Designing a minibinder against a DUF2262 domain-containing protein

Target sequence: MVFNINDNGDIEDFEVDWLGKKVYVSMEEAEIYNKELEKQMSLILDNVEEWDVKIKNSIVKKYLGMANNCLRENKLSVPLENVIQKLGNSLTKYDVENARNGIITENFFFQNLTIDEIMPYSISQFSVWVYDEVFFDEYVFITDAEIYEKVVFDDLTNIYKK

Starting binder: MRWRDLSEEERRYLVLAAKLARAIKKKRRKRGLSDVDIFAELVEDKNGDVNAVLVIINDGTREVELGSDEDIEEVLERI

This is the structural model for those sequences.
């Protein structure tokens, strides 16, 4: 992996492939240099499918109740039928029928989450920024993780209102 | 407003909140205490400009407002 270095010797922001999508890597808080960053990115991306699931499941586990309240209170930022159409075949018939009856399933919420940014802090620490335009359009989810000899998901996911 | 449209200042405050939240949860884990729910929201001044972040613990039983130059270790000692 090749990194761009600015005039101050700092690594510039870049993008990585996350399951076929571009995810930004924000270096604004990073205290890390090239070899360490390359190792950190390799450890993350070598297990990207596992991390995608773990992060999204952590959010679903903590915030599904809030997503259901959002639907029942008619506070979705996007009409439900547009969400169903957008998510398409990622939803089962069960997911769709429940949503139309006021119940957001775990899979429905899971499929609506987007990982958008990774923010390294140090050789051992980074965060992942996740958003949901439908149930939580005023919020961002931030999941913290640590690296020792392999990436460890710490289940430190929190929600932040913009 | 989409979160990608955040200014660098807004992002800085959210990062500060996330760092405090991490520190609180790690401190509690070391002490053998249960996890806590942490929520944060940006604070606007009278002109609509973001100048702080409010960190809310356990549905408001404790709240901390963080300005741009806050030292996380000092804040942890207060809470």
């Amino acid at each position: 992996m090749v990194f761009n270095i600015n005039d101050n010797g700092d690594i510039e922001d870049f993008e990585v492939d996350w399951l076929g999508k571009k995810v930004y890597v924000s270096m604004e808080e990073a205290e890390i240099y090239n070899k360490e960053l390359e190792k950190q990115m390799s450890l993350i991306l070598d297990n990207v499918e596992e991390w995608d699931v773990k992060i999204k499941n952590s959010i679903v586990k903590k915030y599904l109740g809030m997503a259901n309240n959002c639907l029942r209170e008619n506070k979705l930022s996007v009409p439900l039928e547009n969400v169903i159409q957008k998510l398409g075949n990622s939803l089962t018939k069960y997911d769709v029928e429940n949503a139309r009856n006021g119940i957001i399933t775990e899979n429905f919420f899971f499929q609506n989450l987007t990982i958008d940014e990774i923010m390294p802090y140090s050789i051992s620490q980074f965060s992942v920024w996740v958003y949901d335009e439908v149930f939580f359009d005023e919020y961002v989810f931030i999941t913290d993780a640590e690296i020792y000899e392999k990436v460890v998901f710490d289940d430190l996911t929190n929600i932040y209102k913009k | 407003m989409r979160w990608r449209d955040l200014s660098e200042e807004e992002r800085r405050y959210l990062v500060l909140a996330a760092k405090l939240a991490r520190a609180i949860k790690k401190k509690r884990r070391k002490r053998g205490l249960s996890d806590v729910d942490i929520f944060a929201e940006l604070v606007e001044d009278k002109n609509g400009d973001v100048n702080a972040v409010l960190v809310i613990i356990n549905d408001g039983t404790r709240e901390v407002e963080l300005g741009s130059d806050e030292d996380i270790e000092e804040v942890l000692e207060r809470i």

Every structure and every effect on binding here is a computed prediction, plausible perhaps, but never measured.

1. Problem: Is predicted binding better after R11S, I38L and L42V, or not? Arg11, in the binder's first helix, hydrogen-bonds to target Ser26 and forms salt bridges with Glu28 and Glu117. On the binder's first strand, Ile38 grazes target Asn158 and Ile159, while Leu42 pairs backbones with Lys161 and rests against Lys162. Solution: It is not; the prediction is far worse, and the mutant finds no reliable pose. Short, neutral serine cannot replace arginine's salt bridges, which may contribute. The starting binder remains the incumbent.

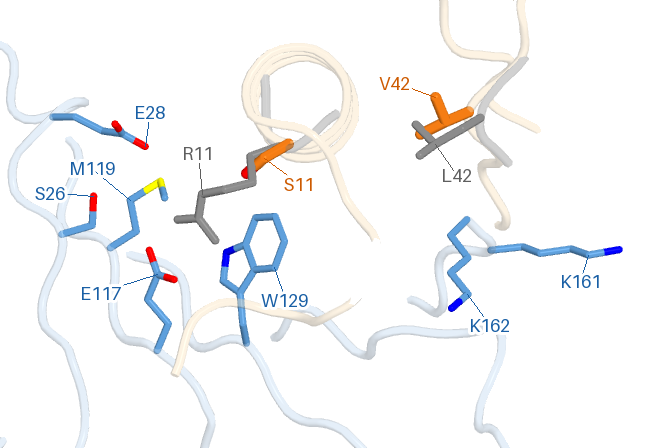
R11S and L42V near target Glu28, Glu117 and Lys161, with old side chains gray, new ones orange and target residues blue. Throughout, dashed lines are the polar contacts of just the one model drawn; a bond that most other predictions lack is treated as absent in the text.

2. Problem: Do R4K, K25Y and A40W weaken or strengthen the modelled grip? The binder's loop residue Arg4 forms a salt bridge with target Asp116. Its helical Lys25 touches target Leu156 and hydrogen-bonds to Asn158, near the like-charged Lys62. Its strand residue Ala40 lies against target Tyr160 and pairs backbones with Lys161. Solution: They weaken it greatly, leaving no trustworthy pose. Tryptophan may be too bulky where the strands meet, though the blame cannot be divided.

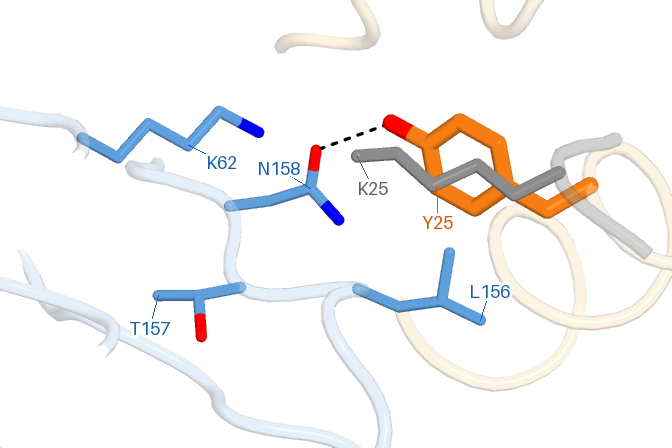
K25Y beside target Lys62, Leu156 and Asn158.

3. Problem: Do L6R, R11E and A40S hurt predicted binding? The binder's loop residue Leu6 leans on target Lys162, Arg11 engages the target's glutamates, and Ala40 meets its Tyr160. Solution: Yes, they hurt it. Ser40 keeps alanine's contacts, but Arg6 finds no lasting partner. Glu11 touches target Trp129 and sits near Glu117, so attraction has probably become repulsion. Binder Arg4 also loses its salt bridge.

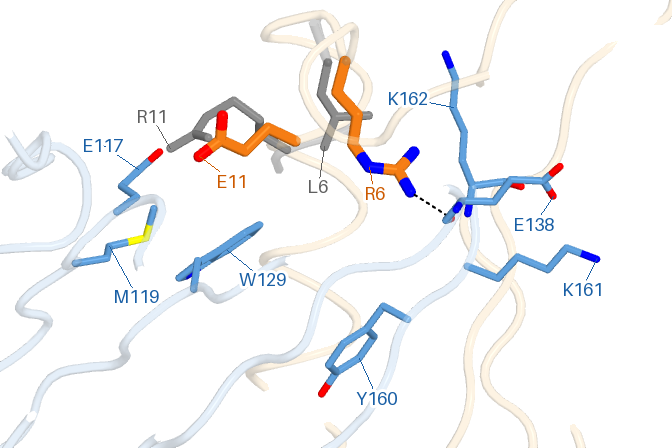
R11E and L6R with target Glu117, Trp129 and Lys162.

4. Problem: What is the predicted effect of W3R, L14I and E74R? The binder's loop residue Trp3 covers target Asp116, Trp129 and Val140, and its helical Leu14 touches Trp129. Glu74, in its second helix, makes no steady contact. Solution: Positive. Ile14 reaches target Trp129, Val140 and Tyr160, whereas Arg3 only brushes Asp116 and Arg74 stays clear. Binder Arg22 trades its salt bridge to target Glu146 for one to Asp144. Branched isoleucine may fit the hydrophobic patch better, though its share is not isolated. This mutant becomes the incumbent.

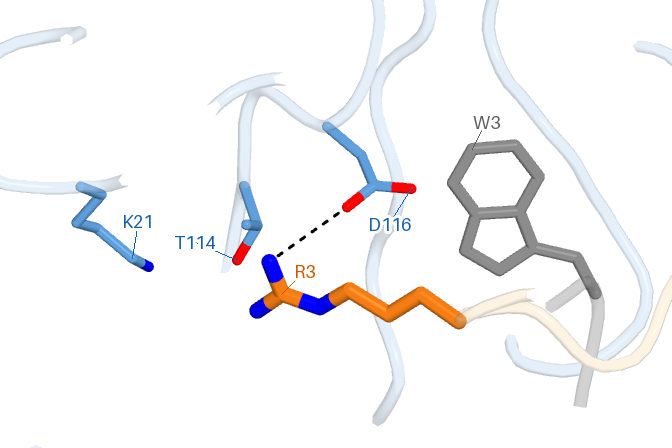
W3R near target Lys21, Thr114 and Asp116, with the earlier binder laid onto the mutant's pose.

5. Problem: How do I14R, A17V and A40V rate in the prediction: helpful, harmful or neutral? Binder Ile14 sits on that hydrophobic patch, while helical Ala17 and strand Ala40 both touch target Tyr160. Solution: Very harmful, with no dependable pose emerging. Burying a charge among hydrophobic side chains is costly, and the valines may crowd the target's tyrosine; either could explain it.

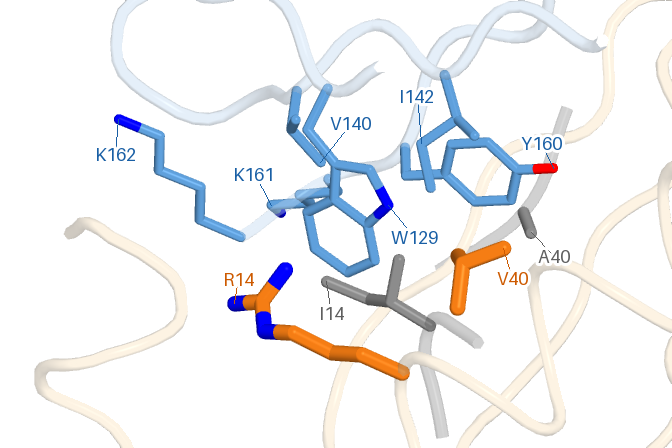
I14R and A40V around target Trp129, Val140 and Tyr160.

6. Problem: Is modelled binding impaired by R3P, L6V and A17I? Binder Arg3 skims target Asp116, Leu6 touches Lys162, and Ala17 meets Tyr160. Solution: Yes, severely. Pro3 settles against target Asp116, Val6 merely grazes Lys161, and Ile17 contacts Ile159 instead of Tyr160. Binder Ile14 also loses target Tyr160, and Phe39 loses Ile159. A larger residue at 17 may disturb the neighbouring packing.

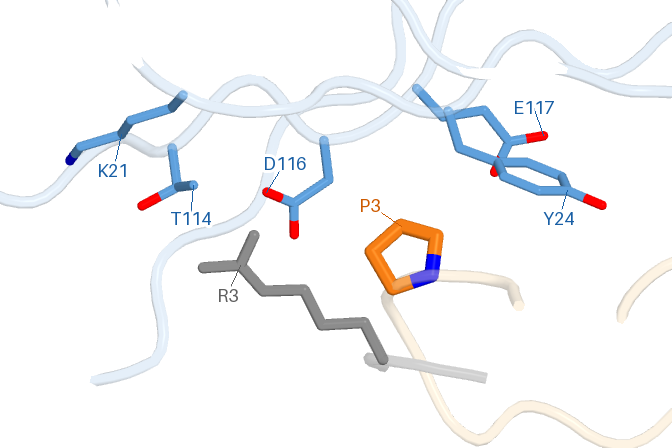
R3P beside target Tyr24, Asp116 and Glu117.

7. Problem: Is binding expected to be better after A18F, K19R and A40Y? In the binder's first helix, Ala18 touches target Ile142 and Tyr160, and Lys19 lies on Tyr121 and forms a salt bridge with Glu29. Binder Ala40 adjoins target Tyr160. Solution: No, it is much worse. Phe18 spreads over target Tyr121, Ser127, Ile142 and Asp144, Arg19 keeps the salt bridge, and Tyr40 keeps alanine's contacts. But the pose shifts and binder Ile14 leaves target Val140. The added rings probably need more room than the original fit allows.

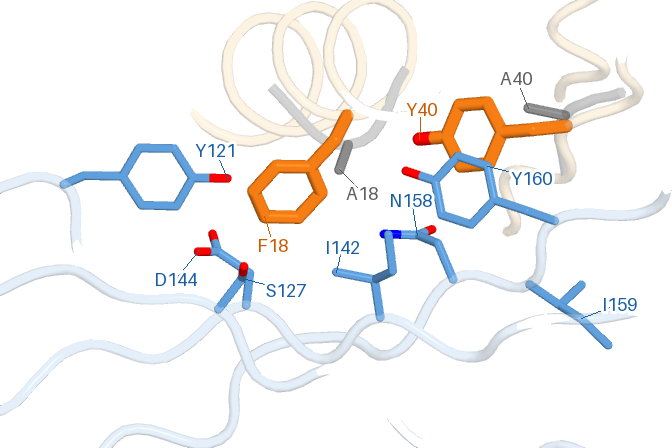
A18F and A40Y among target Tyr121, Ile142, Asp144 and Tyr160.

8. Problem: Would L6F, D35W and F39L weaken or strengthen the computed grip? Binder Leu6 touches target Lys162, and loop residue Asp35 sits near the like-charged target Asp155. On the binder's strand, Phe39 nestles against target Tyr139, Ile159 and Lys161. Solution: They weaken it. Phe6 finds target Tyr131 and Val140, and Trp35 lies against Asp155, but Leu39 holds nothing steadily. Losing the phenylalanine's broad contact plausibly outweighs the gains.

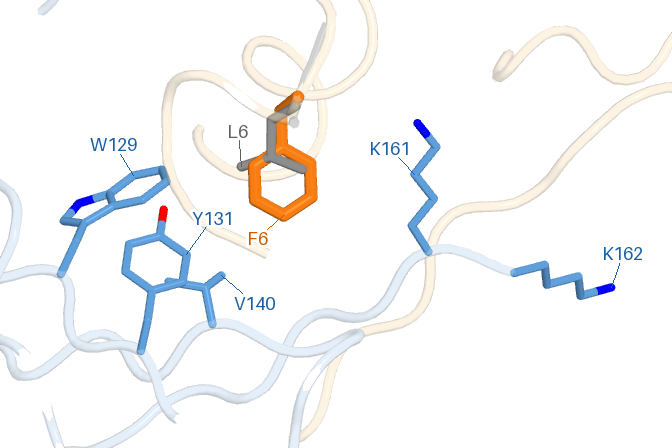
L6F near target Tyr131, Val140 and Lys162.

9. Problem: Are K19Q, D35T and I38R predicted to hurt binding? Binder Lys19 holds target Glu29 and Tyr121, Asp35 faces Asp155, and Ile38 just reaches Asn158 and Ile159. Solution: Yes, they are. Thr35 removes a like-charge pairing, and Arg38 is as loosely engaged as isoleucine. Gln19 keeps only a hydrogen bond to target Glu29, so the lost salt bridge and ring contact are likely costs.

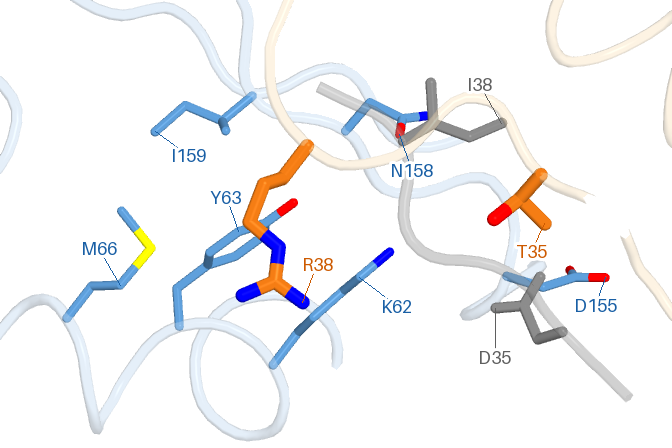
I38R and D35T with target Asp155, Asn158 and Ile159.

10. Problem: What, is the modelled effect of K19M, R22Q and E41D? Binder Lys19 pairs with target Glu29. Its helix neighbour Arg22 lies on target Tyr121 and forms a salt bridge with Asp144, while strand residue Glu41 touches target Lys161. Solution: Negative. Met19 retains only target Tyr121, Gln22 only touches Asp144, and Asp41 moves to Lys162. Removing both positive charges opposite an acidic surface is a plausible cause.

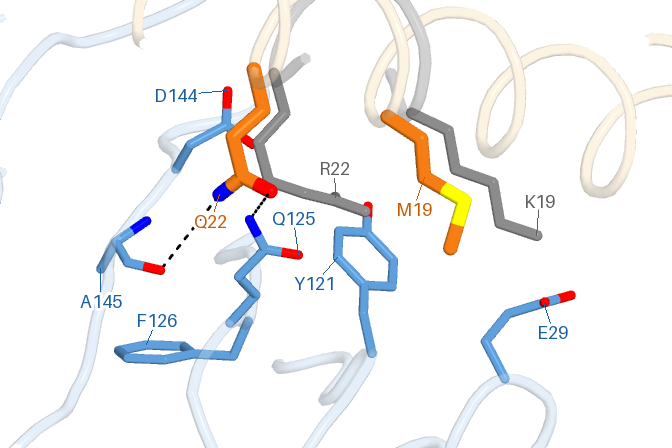
R22Q and K19M facing target Glu29, Tyr121 and Asp144.

11. Problem: Should R3Y, R4N and D37Q be expected to help, hurt or do neither? In the binder's loops, Arg3 brushes target Asp116, Arg4 now rests on Tyr131, and Asp37 grazes Lys62. Solution: They hurt. Tyr3 lies against target Asp116 and Tyr131, Asn4 only skims them, and Gln37 has no regular partner. These contacts do not clearly explain the decline.

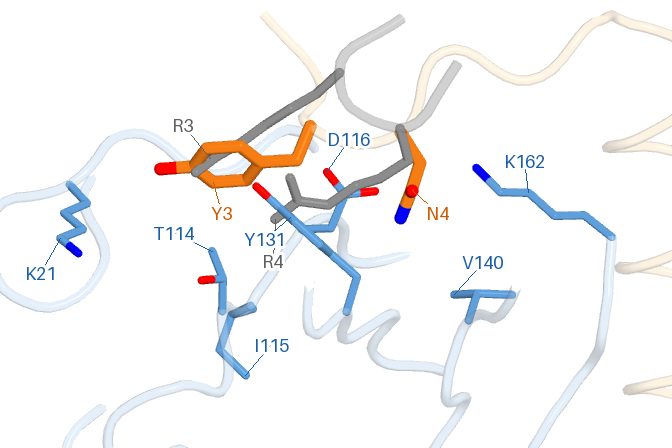
R3Y and R4N near target Asp116 and Tyr131.

12. Problem: Is predicted binding impaired by I14L, A18I and D35T? Binder Ile14 spans target Trp129, Val140 and Tyr160, Ala18 touches Ile142 and Tyr160, and Asp35 lies near Asp155. Solution: No, it is preserved. Leu14 keeps only target Trp129, but Ile18 reaches Trp129, Ile142 and Ile159, and Thr35 grazes Asp155 without a like charge. Gains at 18 may offset losses at 14. With no improvement, the incumbent stays.

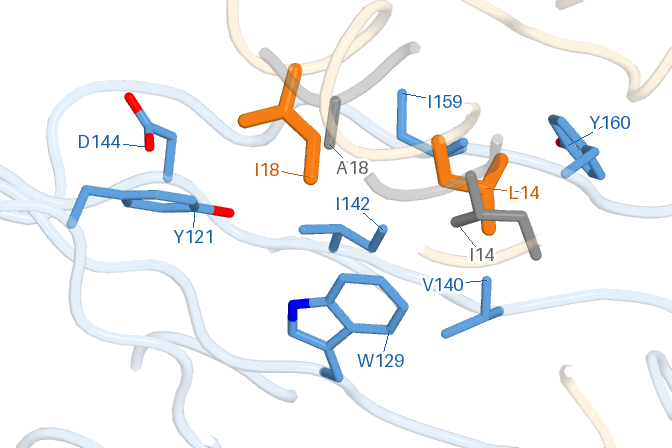
A18I and I14L over target Trp129, Val140, Ile142 and Tyr160.

13. Problem: Is computed binding better after R22E, F39Y and A40S, or not? Binder Arg22 engages target Tyr121 and Asp144, Phe39 meets Tyr139, Ile159 and Lys161, and Ala40 touches Tyr160. Solution: It is not; it is worse. Glu22 swaps its partners for a hydrogen bond to target Gln125, Tyr39 retains only Ile159, and Ser40 keeps its backbone pairing but loses Tyr160. Both the charge reversal and the thinner strand packing could be responsible.

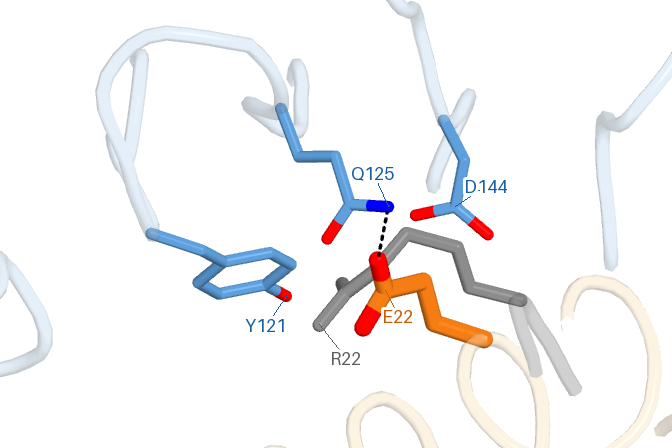
R22E with target Tyr121, Gln125 and Asp144.

14. Problem: Do R4D, K19R and R22Q weaken or strengthen the predicted grip? Binder Arg4 rests on target Tyr131, while Lys19 and Arg22 form salt bridges with target Glu29 and Asp144 respectively. Solution: Neither; it is essentially unchanged. Asp4 disengages, but binder Arg2 gains a salt bridge with target Asp13. Arg19 preserves lysine's partners, and Gln22 touches target Tyr121, Gln125 and Asp144 and hydrogen-bonds to the Ala145 backbone. Set beside mutant 10, this suggests that charge matters more at 19 than at 22. The incumbent stands.

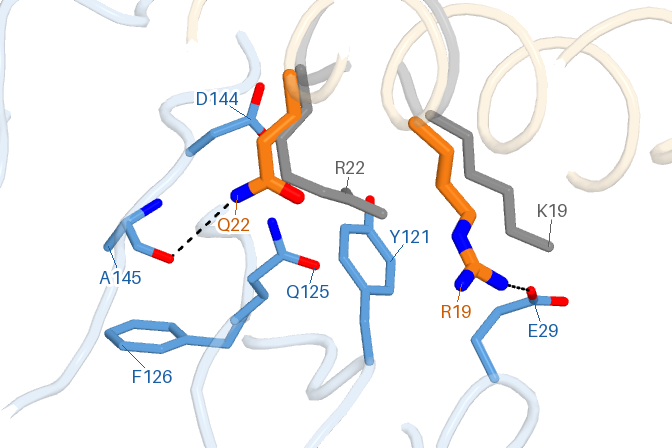
R22Q and K19R beside target Glu29, Tyr121, Asp144 and Ala145.

15. Problem: Do K26A, R29K and D37S hurt modelled binding? Late in the binder's first helix, Lys26 forms a salt bridge with target Glu146, and Arg29 with Asp154. Binder Asp37 lightly touches target Lys62. Solution: No, they help. The pose shifts, Lys29 takes over target Glu146, and Ala26 and Ser37 make no steady contact. Binder Arg22 loses its salt bridge, but Met1 now pairs backbones with target Tyr139 and touches Glu138 and Lys162. The gain may come from this reseating, since the substituted residues' own contacts do not explain it. This mutant becomes the incumbent.

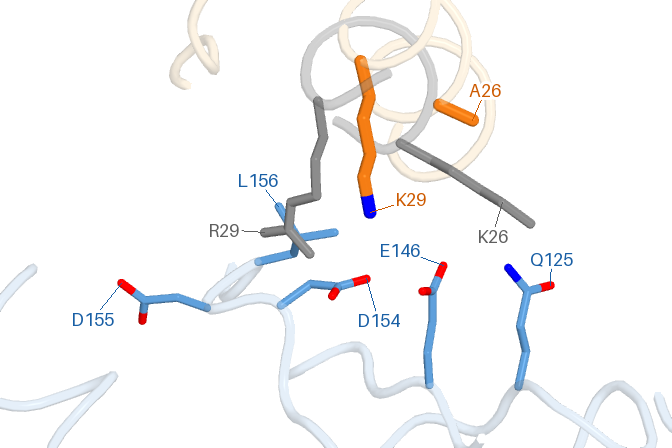
R29K and K26A near target Glu146 and Asp154.

16. Problem: What effect are I38L, E44Y and D69E predicted to have? Binder Ile38 skims target Asn158 and Ile159. Neither Glu44, on the same strand, nor Asp69, in the second helix, holds the target. Solution: Positive. Leu38 lies against target Asn158 and hydrogen-bonds to it through the backbone, and Tyr44 rests on Lys162. Binder Leu6 regains target Lys162, and Glu41 gains a salt bridge with Lys161. Fuller contact along the strand probably outweighs placing Glu69 near target Glu29. Since I38L also appears in mutant 1, it guarantees nothing by itself. This mutant becomes the incumbent.

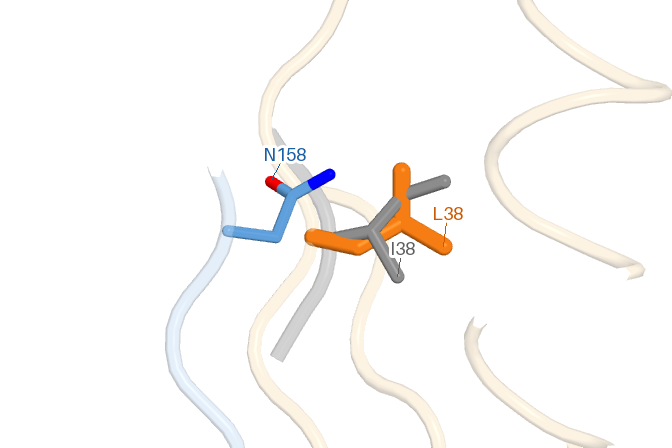
I38L beside target Asn158.

The best design is this last incumbent, carrying W3R, L14I, K26A, R29K, D37S, I38L, E44Y, D69E and E74R. Its interface is confidently modelled, and its predicted binding is far better than the starting binder's.

Final binder: MRRRDLSEEERRYIVLAAKLARAIKAKRKKRGLSDVSLFAELVYDKNGDVNAVLVIINDGTREVELGSEEDIERVLERI

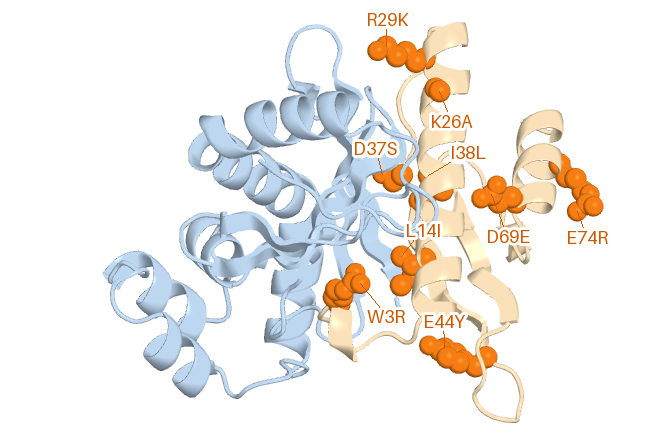
The final complex, with the target pale blue, the binder pale orange and side chains that differ from the start as orange spheres.

What does this target want? Substitutions always come in groups here, so each preference is an inference. The predictions favor a binder strand that pairs backbones with target Ile159 and Lys161, with phenylalanine at 39, a small alanine at 40, and Leu38, Glu41, Leu42 and Tyr44 along the same edge. The binder's Met1 adds backbone pairing with target Asp137 and Tyr139.

On the first helix, they favor hydrophobic residues at 14 and 15 over target Trp129, alanine at 17 against Tyr160, and alanine or isoleucine at 18. Around this core they favor positive charges: binder Arg11 for target Glu28 and Glu117, and lysine or arginine at 19 for target Glu29. Binder Arg22 suits target Asp144, though glutamine can serve.

They disfavor acids at binder positions 11 and 22, a charge at 14, a neutral residue at 19, an aromatic ring at 18, and anything larger than alanine at 17 or 40.